Variants of a minibinder against a Tat pathway signal sequence domain protein

Our target is a Tat pathway signal sequence domain protein from Coriobacteriales.

Here is its sequence: MGNLTRRNFVLGSLGVASMFGLAACGGNATTESQELSQEEMLEQAEELDLEAFHEMDSENEAKAKQEYDGKIFRCTAIIGDINPTYVRVGQVILGQFCNTLCVELSEDELASLSKEQEITVCGKFQYVQVESRLVDAFIVE

And here is the starting minibinder: SIEEEVKALSEEELLDVLEEINEDQGILKKRIAEAEEEGNEEDVAYYLSELRESLNKFHDYLEIKQ

Predicted starting complex, target first:
Amino acid sequence: MGNLTRRNFVLGSLGVASMFGLAACGGNATTESQELSQEEMLEQAEELDLEAFHEMDSENEAKAKQEYDGKIFRCTAIIGDINPTYVRVGQVILGQFCNTLCVELSEDELASLSKEQEITVCGKFQYVQVESRLVDAFIVE
Amino acid sequence: SIEEEVKALSEEELLDVLEEINEDQGILKKRIAEAEEEGNEEDVAYYLSELRESLNKFHDYLEIKQ
Repeated sequence: MGNLTRRNFVLGSLGVASMFGLAACGGNATTESQELSQEEMLEQAEELDLEAFHEMDSENEAKAKQEYDGKIFRCTAIIGDINPTYVRVGQVILGQFCNTLCVELSEDELASLSKEQEITVCGKFQYVQVESRLVDAFIVE
Repeated sequence: SIEEEVKALSEEELLDVLEEINEDQGILKKRIAEAEEEGNEEDVAYYLSELRESLNKFHDYLEIKQ
């Protein structure tokens, strides 16, 4: 019984002091649970099938929103238009750039891109009528 | 029917039609961006509807060809 005792000055402080320290971290933990890290996003990410999404969106926009909005996706696609705050990516089918998605990336990431190259990105799907986007997105190495 | 229209096209003619539809979509996207900048919500809604129809047509042509 005495062996636990000197751990007891640890136990005594554990019950009270530890909770005060966690309260500060707890606020961050709550925010952190809403703001996933890139590693956490990659672990959750499903593969985004651009053709399947756009087929569903063409048939029933409400269903496409319900199925895709808010989910984390990884997507491999061809770089199209590169803008100061986003890049449009998509597929080339029968010579046409289609099935597009707008991907919001950092200024530095956008500056590194070249049109017509293949890219893999990961981000949170945000449904927008006709041209949806990935937000909080990043390039997957 | 659209299926009959696609079947009547040669491969080269189909590719030309797809290119024209895709180019029209680019024009619509530009018009949407301009209407948004002007705050013209009615024109935004109109051009979005036109763009949806164009995308649906494009997808239909691709599906029949495939």

Every structure and binding outcome here is a prediction, with no measured affinity behind it.

We begin with L18R, in the binder's second helix, and it is predicted to bind far worse than the start. The original leucine rests against the target's Leu94, whereas the arginine variant has no reliable docked pose. A long, charged side chain probably suits that hydrophobic contact poorly. The starting design remains the current lead.

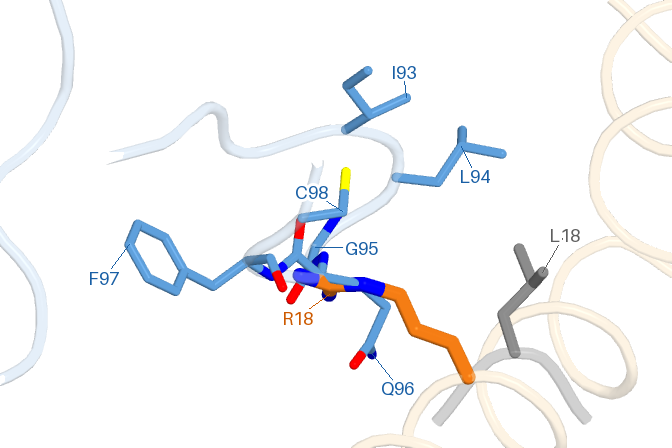
L18R is laid onto the earlier pose near target Leu94 and Gln96, with the old side chain gray, the new one orange and target residues blue. In every panel, a dashed line is a polar contact in that particular model; the discussion ignores those that don't recur across predictions.

Next comes N22K/H59L, and the modelled interaction gets much weaker. In the current lead, Asn22 lies against target Gln96 and hydrogen bonds to the backbone of target Phe97, while His59, on the third helix, only grazes target His54. This candidate cannot be placed with confidence, and we cannot divide the blame between its mutations.

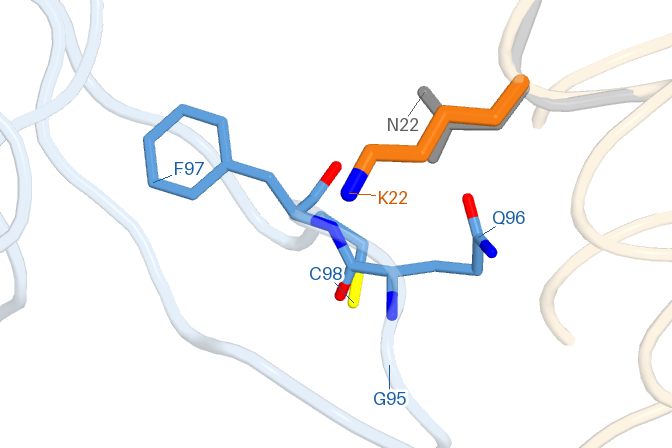
N22K is overlaid on the earlier pose beside target Gln96 and Phe97.

E19T, on the second helix, leaves predicted binding about the same. The binder's glutamate leans on target Gln96, and threonine hydrogen bonds to that residue instead. It looks like an even trade, and we keep Glu19.

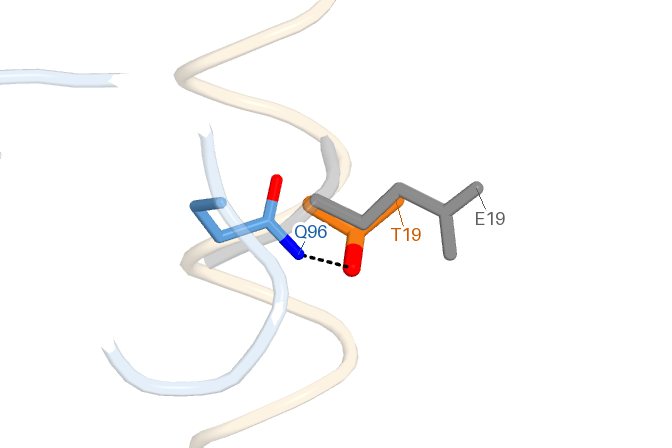
E19T is shown with target Gln96.

With L62I, late in the third helix, the modelled interaction is essentially unchanged. Either side chain nestles against the target's Ile93 and Leu94, although binder Glu19 loses touch with target Gln96. This hydrophobic patch seems to accept both shapes, and Leu62 stays.

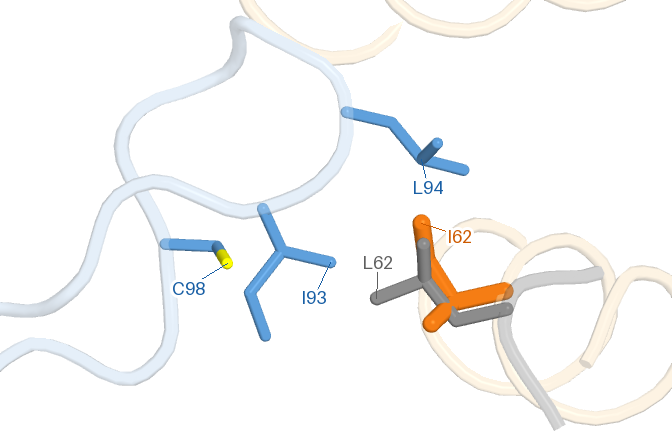
L62I appears beside target Ile93, Leu94 and Cys98.

The candidate L48V/R52K/F58N is predicted to bind far worse. All three positions are on the third helix. Beforehand, Leu48 touches target Val130, Arg52 forms salt bridges with target Asp57 and Glu61, and Phe58 covers target Gln96 and Cys98. Afterward there is no dependable pose to inspect. Replacing a large ring with a small polar group may be costly, but this combination isolates nothing.

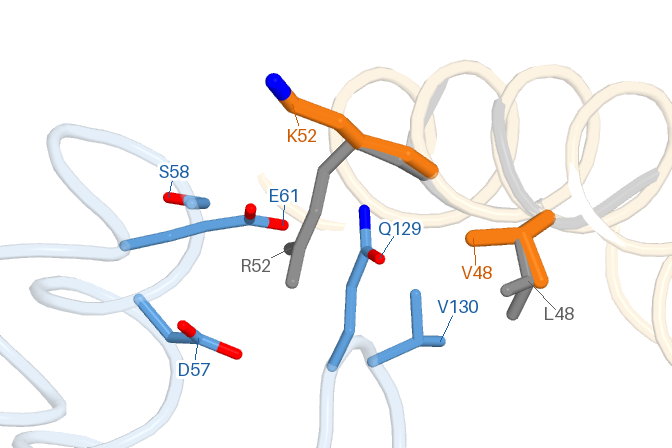
R52K and L48V are laid onto the earlier pose near target Asp57, Glu61 and Val130.

K29R, on the second helix, is predicted to boost binding. Lysine and arginine both form a salt bridge with target Glu131, and both sit near the like charge of target Arg88, so the contacts do not explain the gain. Perhaps arginine's broad, flat charged group fits this spot better. This candidate becomes the current lead.

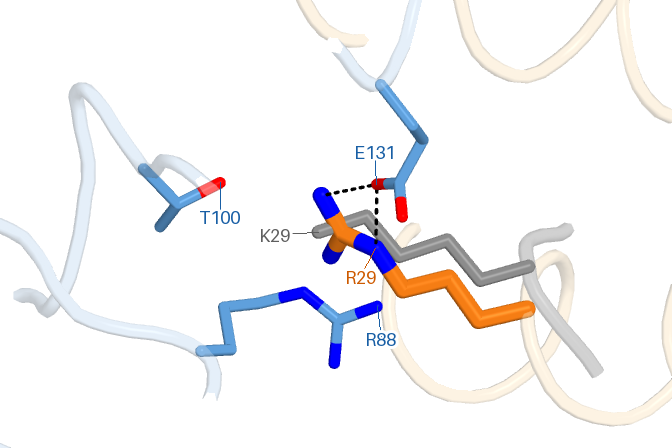
K29R is shown among target Arg88, Thr100 and Glu131.

Now we add L48E/R52K/E63K, and the modelled interaction gets stronger. Binder Glu48 keeps the contact leucine made with target Val130. At position 52, arginine lay against target Glu61 and Val130, pairing with the glutamate; lysine forms salt bridges with target Asp57 and Glu61, meets target Gln129 and hydrogen bonds to its backbone.

Binder Glu63 faced like charges on target Glu55 and Glu59, and Lys63 now pairs with the latter. Elsewhere, binder Arg29 settles against target Arg88, and binder His59 against target Ser58. Better charge matching is a plausible reason, though no single mutation can claim the credit. All three carry forward.

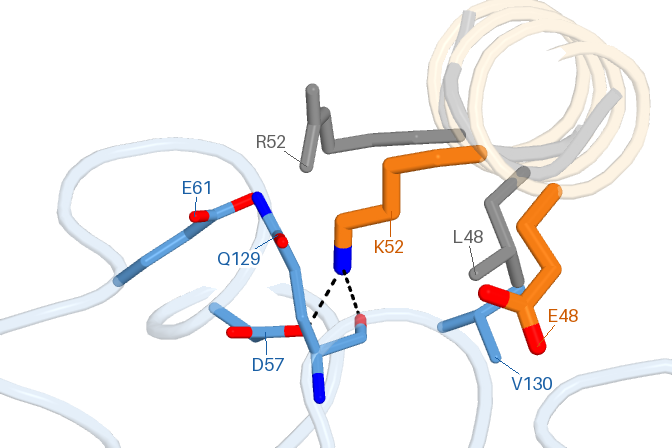
R52K and L48E appear with target Asp57, Glu61, Gln129 and Val130.

On this background, L18I is predicted to diminish binding. The binder's leucine touched target Leu94, and isoleucine touches target Gln96 instead. Giving up a hydrophobic partner for a polar one may be a poor exchange in this setting, and the current lead stands.

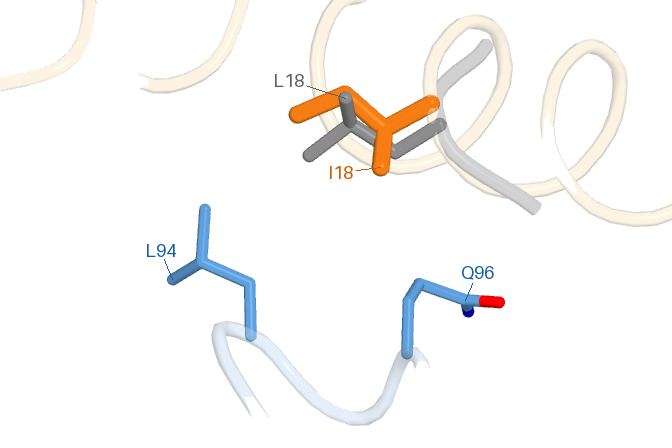
L18I is shown with target Leu94 and Gln96.

With K52S, the candidate is predicted to bind worse. Serine makes no lasting contact, so the salt bridges to target Asp57 and Glu61 go, along with the hydrogen bond to target Gln129. Binder Leu18 also slips off target Leu94. Position 52 seems to need reach and positive charge, and we keep the lysine.

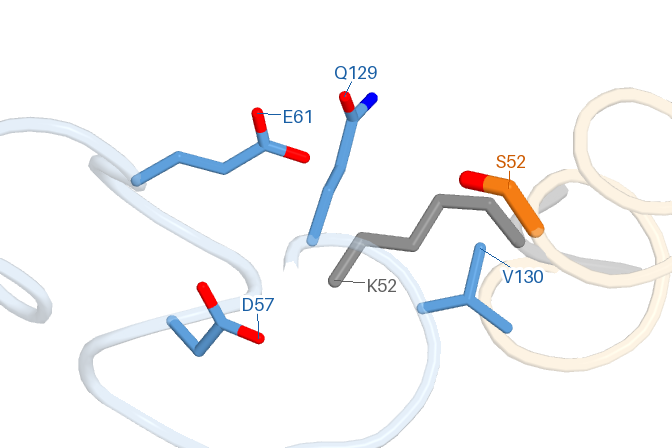
K52S appears near target Asp57, Glu61 and Gln129.

The pair L14F/F58L is predicted to boost binding. On the second helix, Leu14 had no stable contact, and phenylalanine just brushes target Leu94. On the third, Leu58 keeps the old ring's contact with target Cys98 but gives up target Gln96.

The neighbors rearrange too. Binder Leu18 now reaches target Gln96, binder Leu62 reaches target Cys98, and binder His59 hydrogen bonds to target Asn99. Meanwhile, binder Leu15 leaves target Leu94, and binder Glu19 and Asn22 stop pressing against target Gln96. A smaller residue at 58 may let the helices settle differently, but neither mutation is tested alone. Both join the current lead.

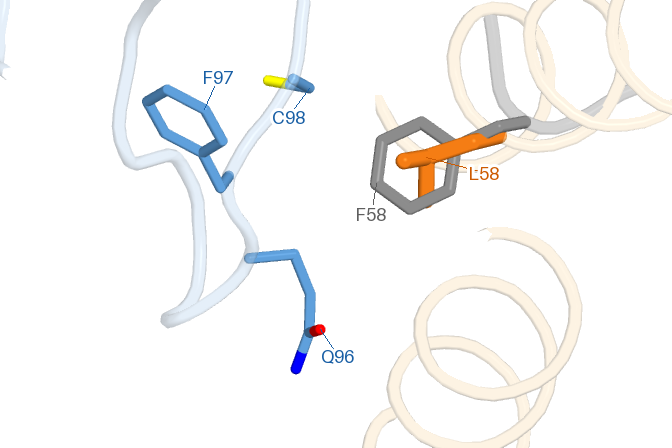
F58L is shown beside target Gln96, Phe97 and Cys98.

For K52R/H59L, the modelled interaction gets weaker. Arginine keeps the salt bridges to target Asp57 and Glu61. Leucine still touches target His54, but loses histidine's contact with target Glu55 and its hydrogen bond to target Asn99, and binder Leu58 comes away from target Cys98. Either mutation could contribute, and neither is kept.

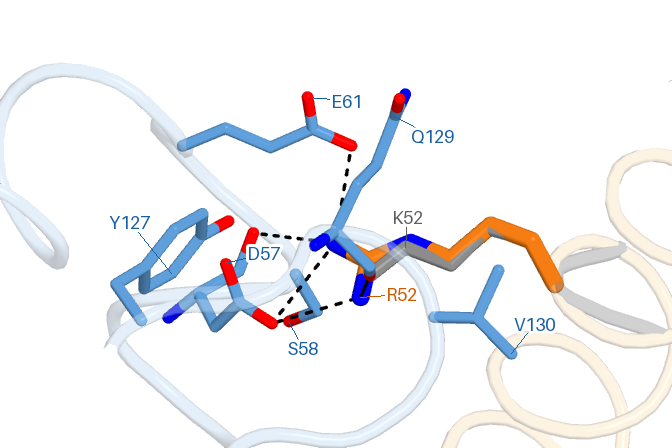
K52R appears near target Asp57, Glu61 and Gln129, with the old binder laid onto the new pose.

K52R by itself is predicted to bind worse than the current lead. Arginine retains lysine's salt bridges and its backbone hydrogen bond to target Gln129, and even adds one to the backbone of target Asp57. However, binder His59 loses its hydrogen bond to target Asn99. The bulkier group may disturb the fit farther along the helix, so matching the charge seems insufficient.

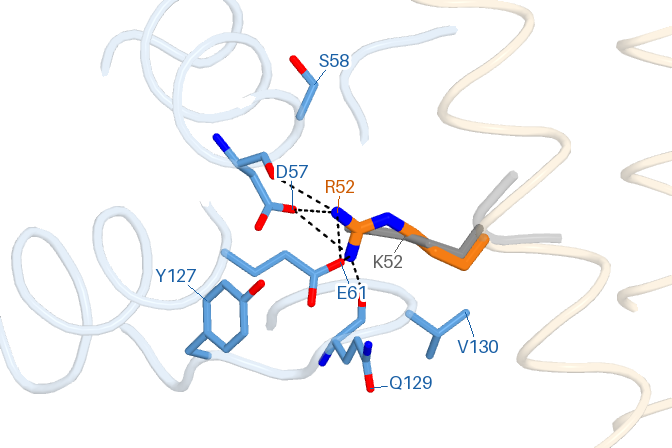
K52R is shown with target Asp57, Glu61, Gln129 and Val130.

R29Q is predicted to diminish binding sharply. Glutamine stays against target Arg88 and hydrogen bonds to it, removing a like-charge pairing, but the salt bridge to target Glu131 disappears. Binder Asn22 also trades its hydrogen bond with target Gln96 for simple contact. The salt bridge apparently matters more than the nearby repulsion, and Arg29 stays.

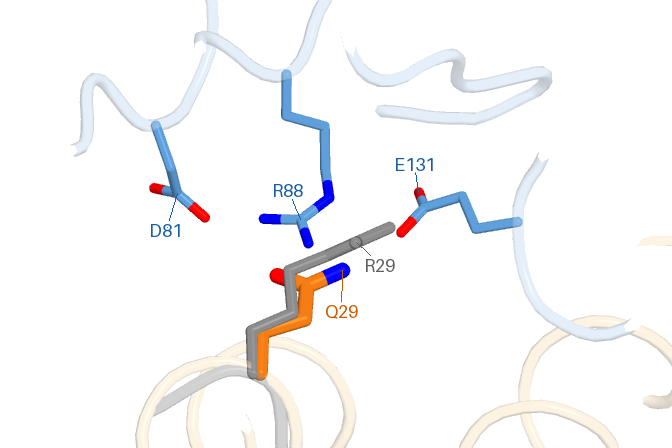
R29Q appears near target Arg88 and Glu131, with the old binder laid onto the new pose.

We return to L18I, and the candidate is predicted to bind better. Leucine here touches target Leu94 and Gln96, while isoleucine keeps only Gln96, and binder Lys52 loses its salt bridge to target Glu61. Those losses do not explain an improvement. Since this mutation's earlier, unfavorable result, the binder has acquired Phe14 and Leu58, which suggests that the preferred shape at 18 depends on its surroundings. Ile18 enters the current lead.

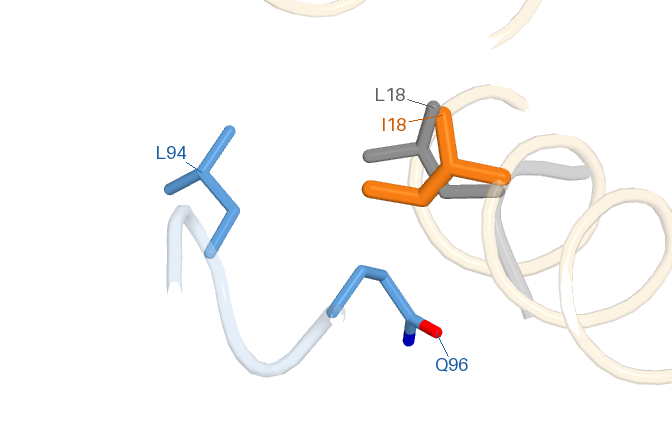
L18I is shown beside target Leu94 and Gln96.

With H59L alone, the modelled interaction gets weaker. Leucine meets target His54 and Cys98, but loses target Glu55 and cannot make histidine's hydrogen bond to target Asn99. The pose shifts: the binder's C-terminal end gains contacts with target Leu94 and Gln96, while its Arg29, Lys52 and Leu58 no longer rest on target Arg88, Val130 and Cys98, respectively. Histidine may help hold the helix in position, and we retain it.

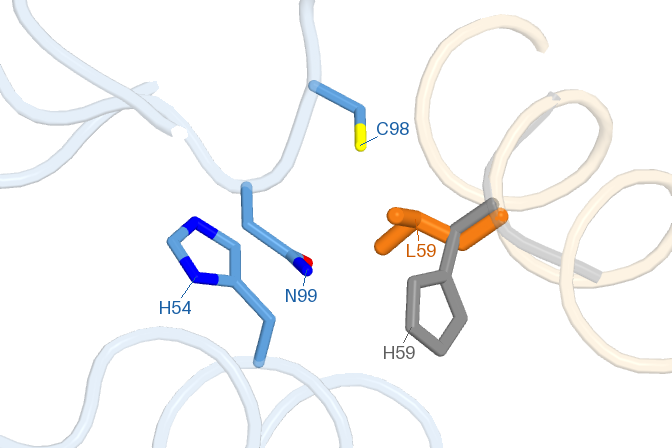
H59L appears with target His54, Cys98 and Asn99, the old binder laid onto the new pose.

The I18W candidate is predicted to bind far worse. Tryptophan keeps isoleucine's contact with target Gln96, hydrogen bonds to it and reaches target Cys98, but the binder moves. Its Asn22 loses the hydrogen bond to target Gln96, its Lys52 leaves target Val130, and its Asn56 leaves target Ser58. Other contacts form, including a restored salt bridge from Lys52 to target Glu61, without making up the difference. The ring is probably too large for this site.

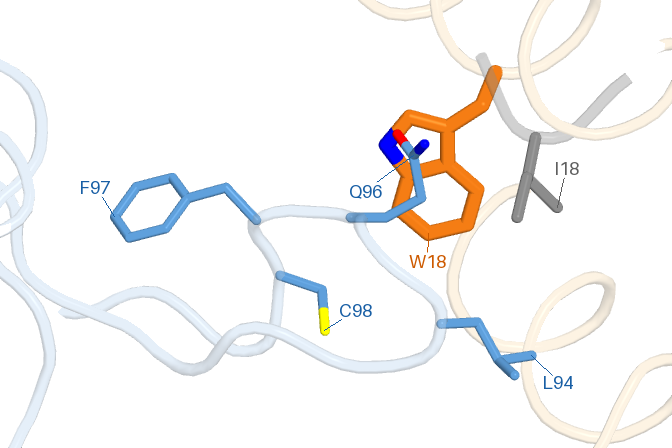
I18W is shown among target Leu94, Gln96, Phe97 and Cys98.

Combining R29Y/K52R/H59N is predicted to diminish binding greatly, and no trustworthy pose emerges. In the current lead, these positions supply the salt bridges to target Glu131 and Asp57 and the hydrogen bond to target Asn99. Losing the charge at 29 is a reasonable suspect, given the glutamine result, but the other mutations may contribute.

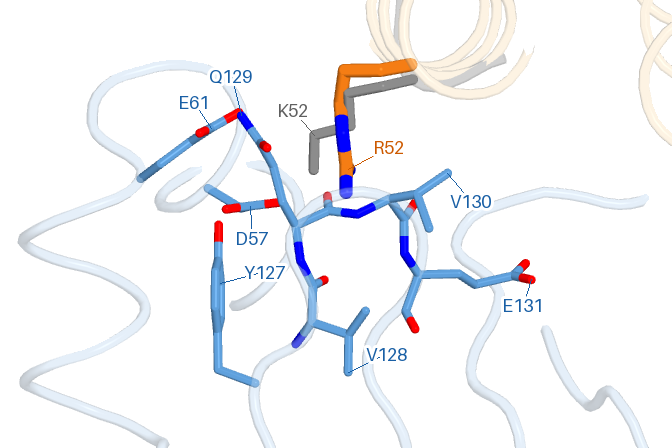
K52R is laid onto the earlier pose near target Asp57, Gln129 and Val130.

With N22K/K52R, the modelled interaction becomes far weaker. Binder Asn22 had been hydrogen bonding to target Gln96, and Lys52 engaging target Asp57, Gln129 and Val130; the new pose is too uncertain to interpret. Both candidates carrying Lys22 end this way, hinting that a long, charged residue fits poorly there, although it is never tested alone.

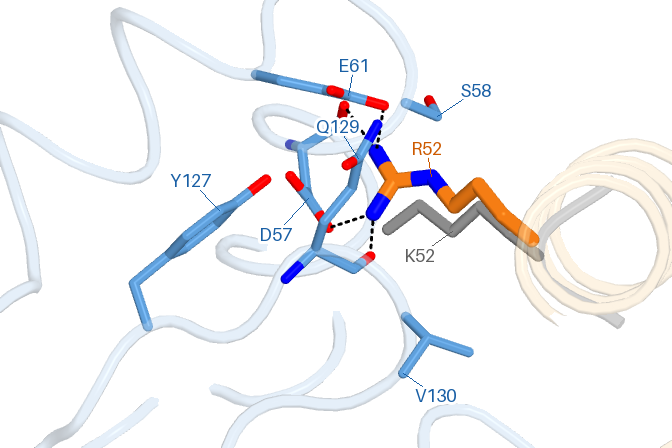
K52R appears beside target Asp57, Ser58, Glu61 and Gln129.

E19I/L58K/L62F is predicted to bind much worse. Binder Ile19, like the glutamate before it, only skims target Gln96. Lys58 stays against target Cys98 and adds a hydrogen bond to the backbone of target Phe97. Phe62 keeps target Ile93 and Leu94 but exchanges Cys98 for Gln96, and binder Lys63 gains a salt bridge to target Glu59. These contacts offer no clear explanation, though partly burying a charge at 58 or crowding at 62 could be costly. The current lead is unchanged.

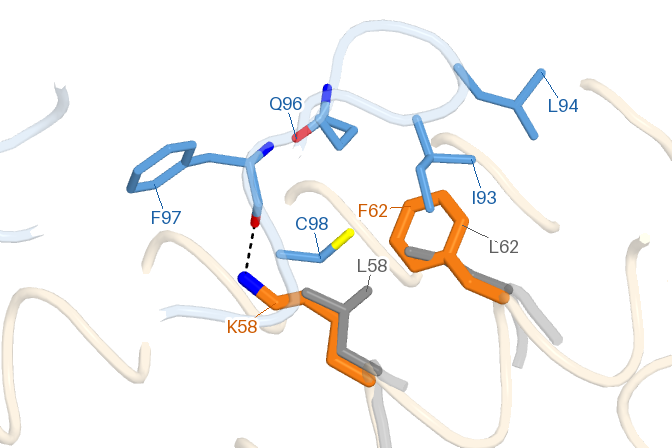
L62F and L58K are shown with target Ile93, Leu94, Gln96, Phe97 and Cys98.

The best design overall therefore carries L14F/L18I/K29R/L48E/R52K/F58L/E63K. It is predicted to bind far better than the start, with a confidently modelled interface.

Here is its sequence: SIEEEVKALSEEEFLDVIEEINEDQGILRKRIAEAEEEGNEEDVAYYESELKESLNKLHDYLKIKQ

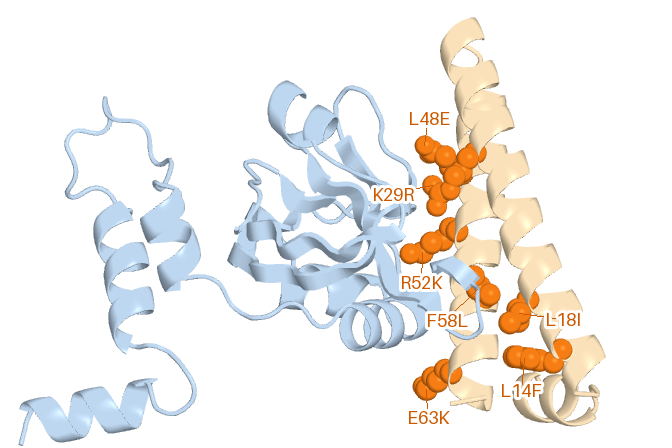
The whole final complex shows the target in pale blue and the binder in pale orange, with side chains that differ from the start as orange spheres.

So what does this target want? On the binder's second helix, the predictions favor arginine at 29, paired with target Glu131, and a medium-sized hydrophobic residue at 18, with the choice of leucine or isoleucine depending on its neighbors. The best design also keeps Asn22, a small polar partner for target Gln96.

On the third helix, they favor lysine at 52, reaching target Asp57 and the backbone of Gln129, and histidine at 59, hydrogen bonding to target Asn99. Aliphatic residues at 58 and 62 cover the target's Ile93, Leu94 and Cys98, binder Glu48 and Leu51 rest against target Val130, and binder Lys63 pairs with target Glu55. Remember that the support for Phe14, Glu48, Leu58 and Lys63 comes only from combined mutations.

The predictions argue against arginine or tryptophan at 18, losing the charge at 29, serine or arginine at 52 and leucine at 59, and more tentatively against lysine at 22 or polar residues at 58. They favor side chains of suitable size and charge, judged by how the whole binder sits on the target.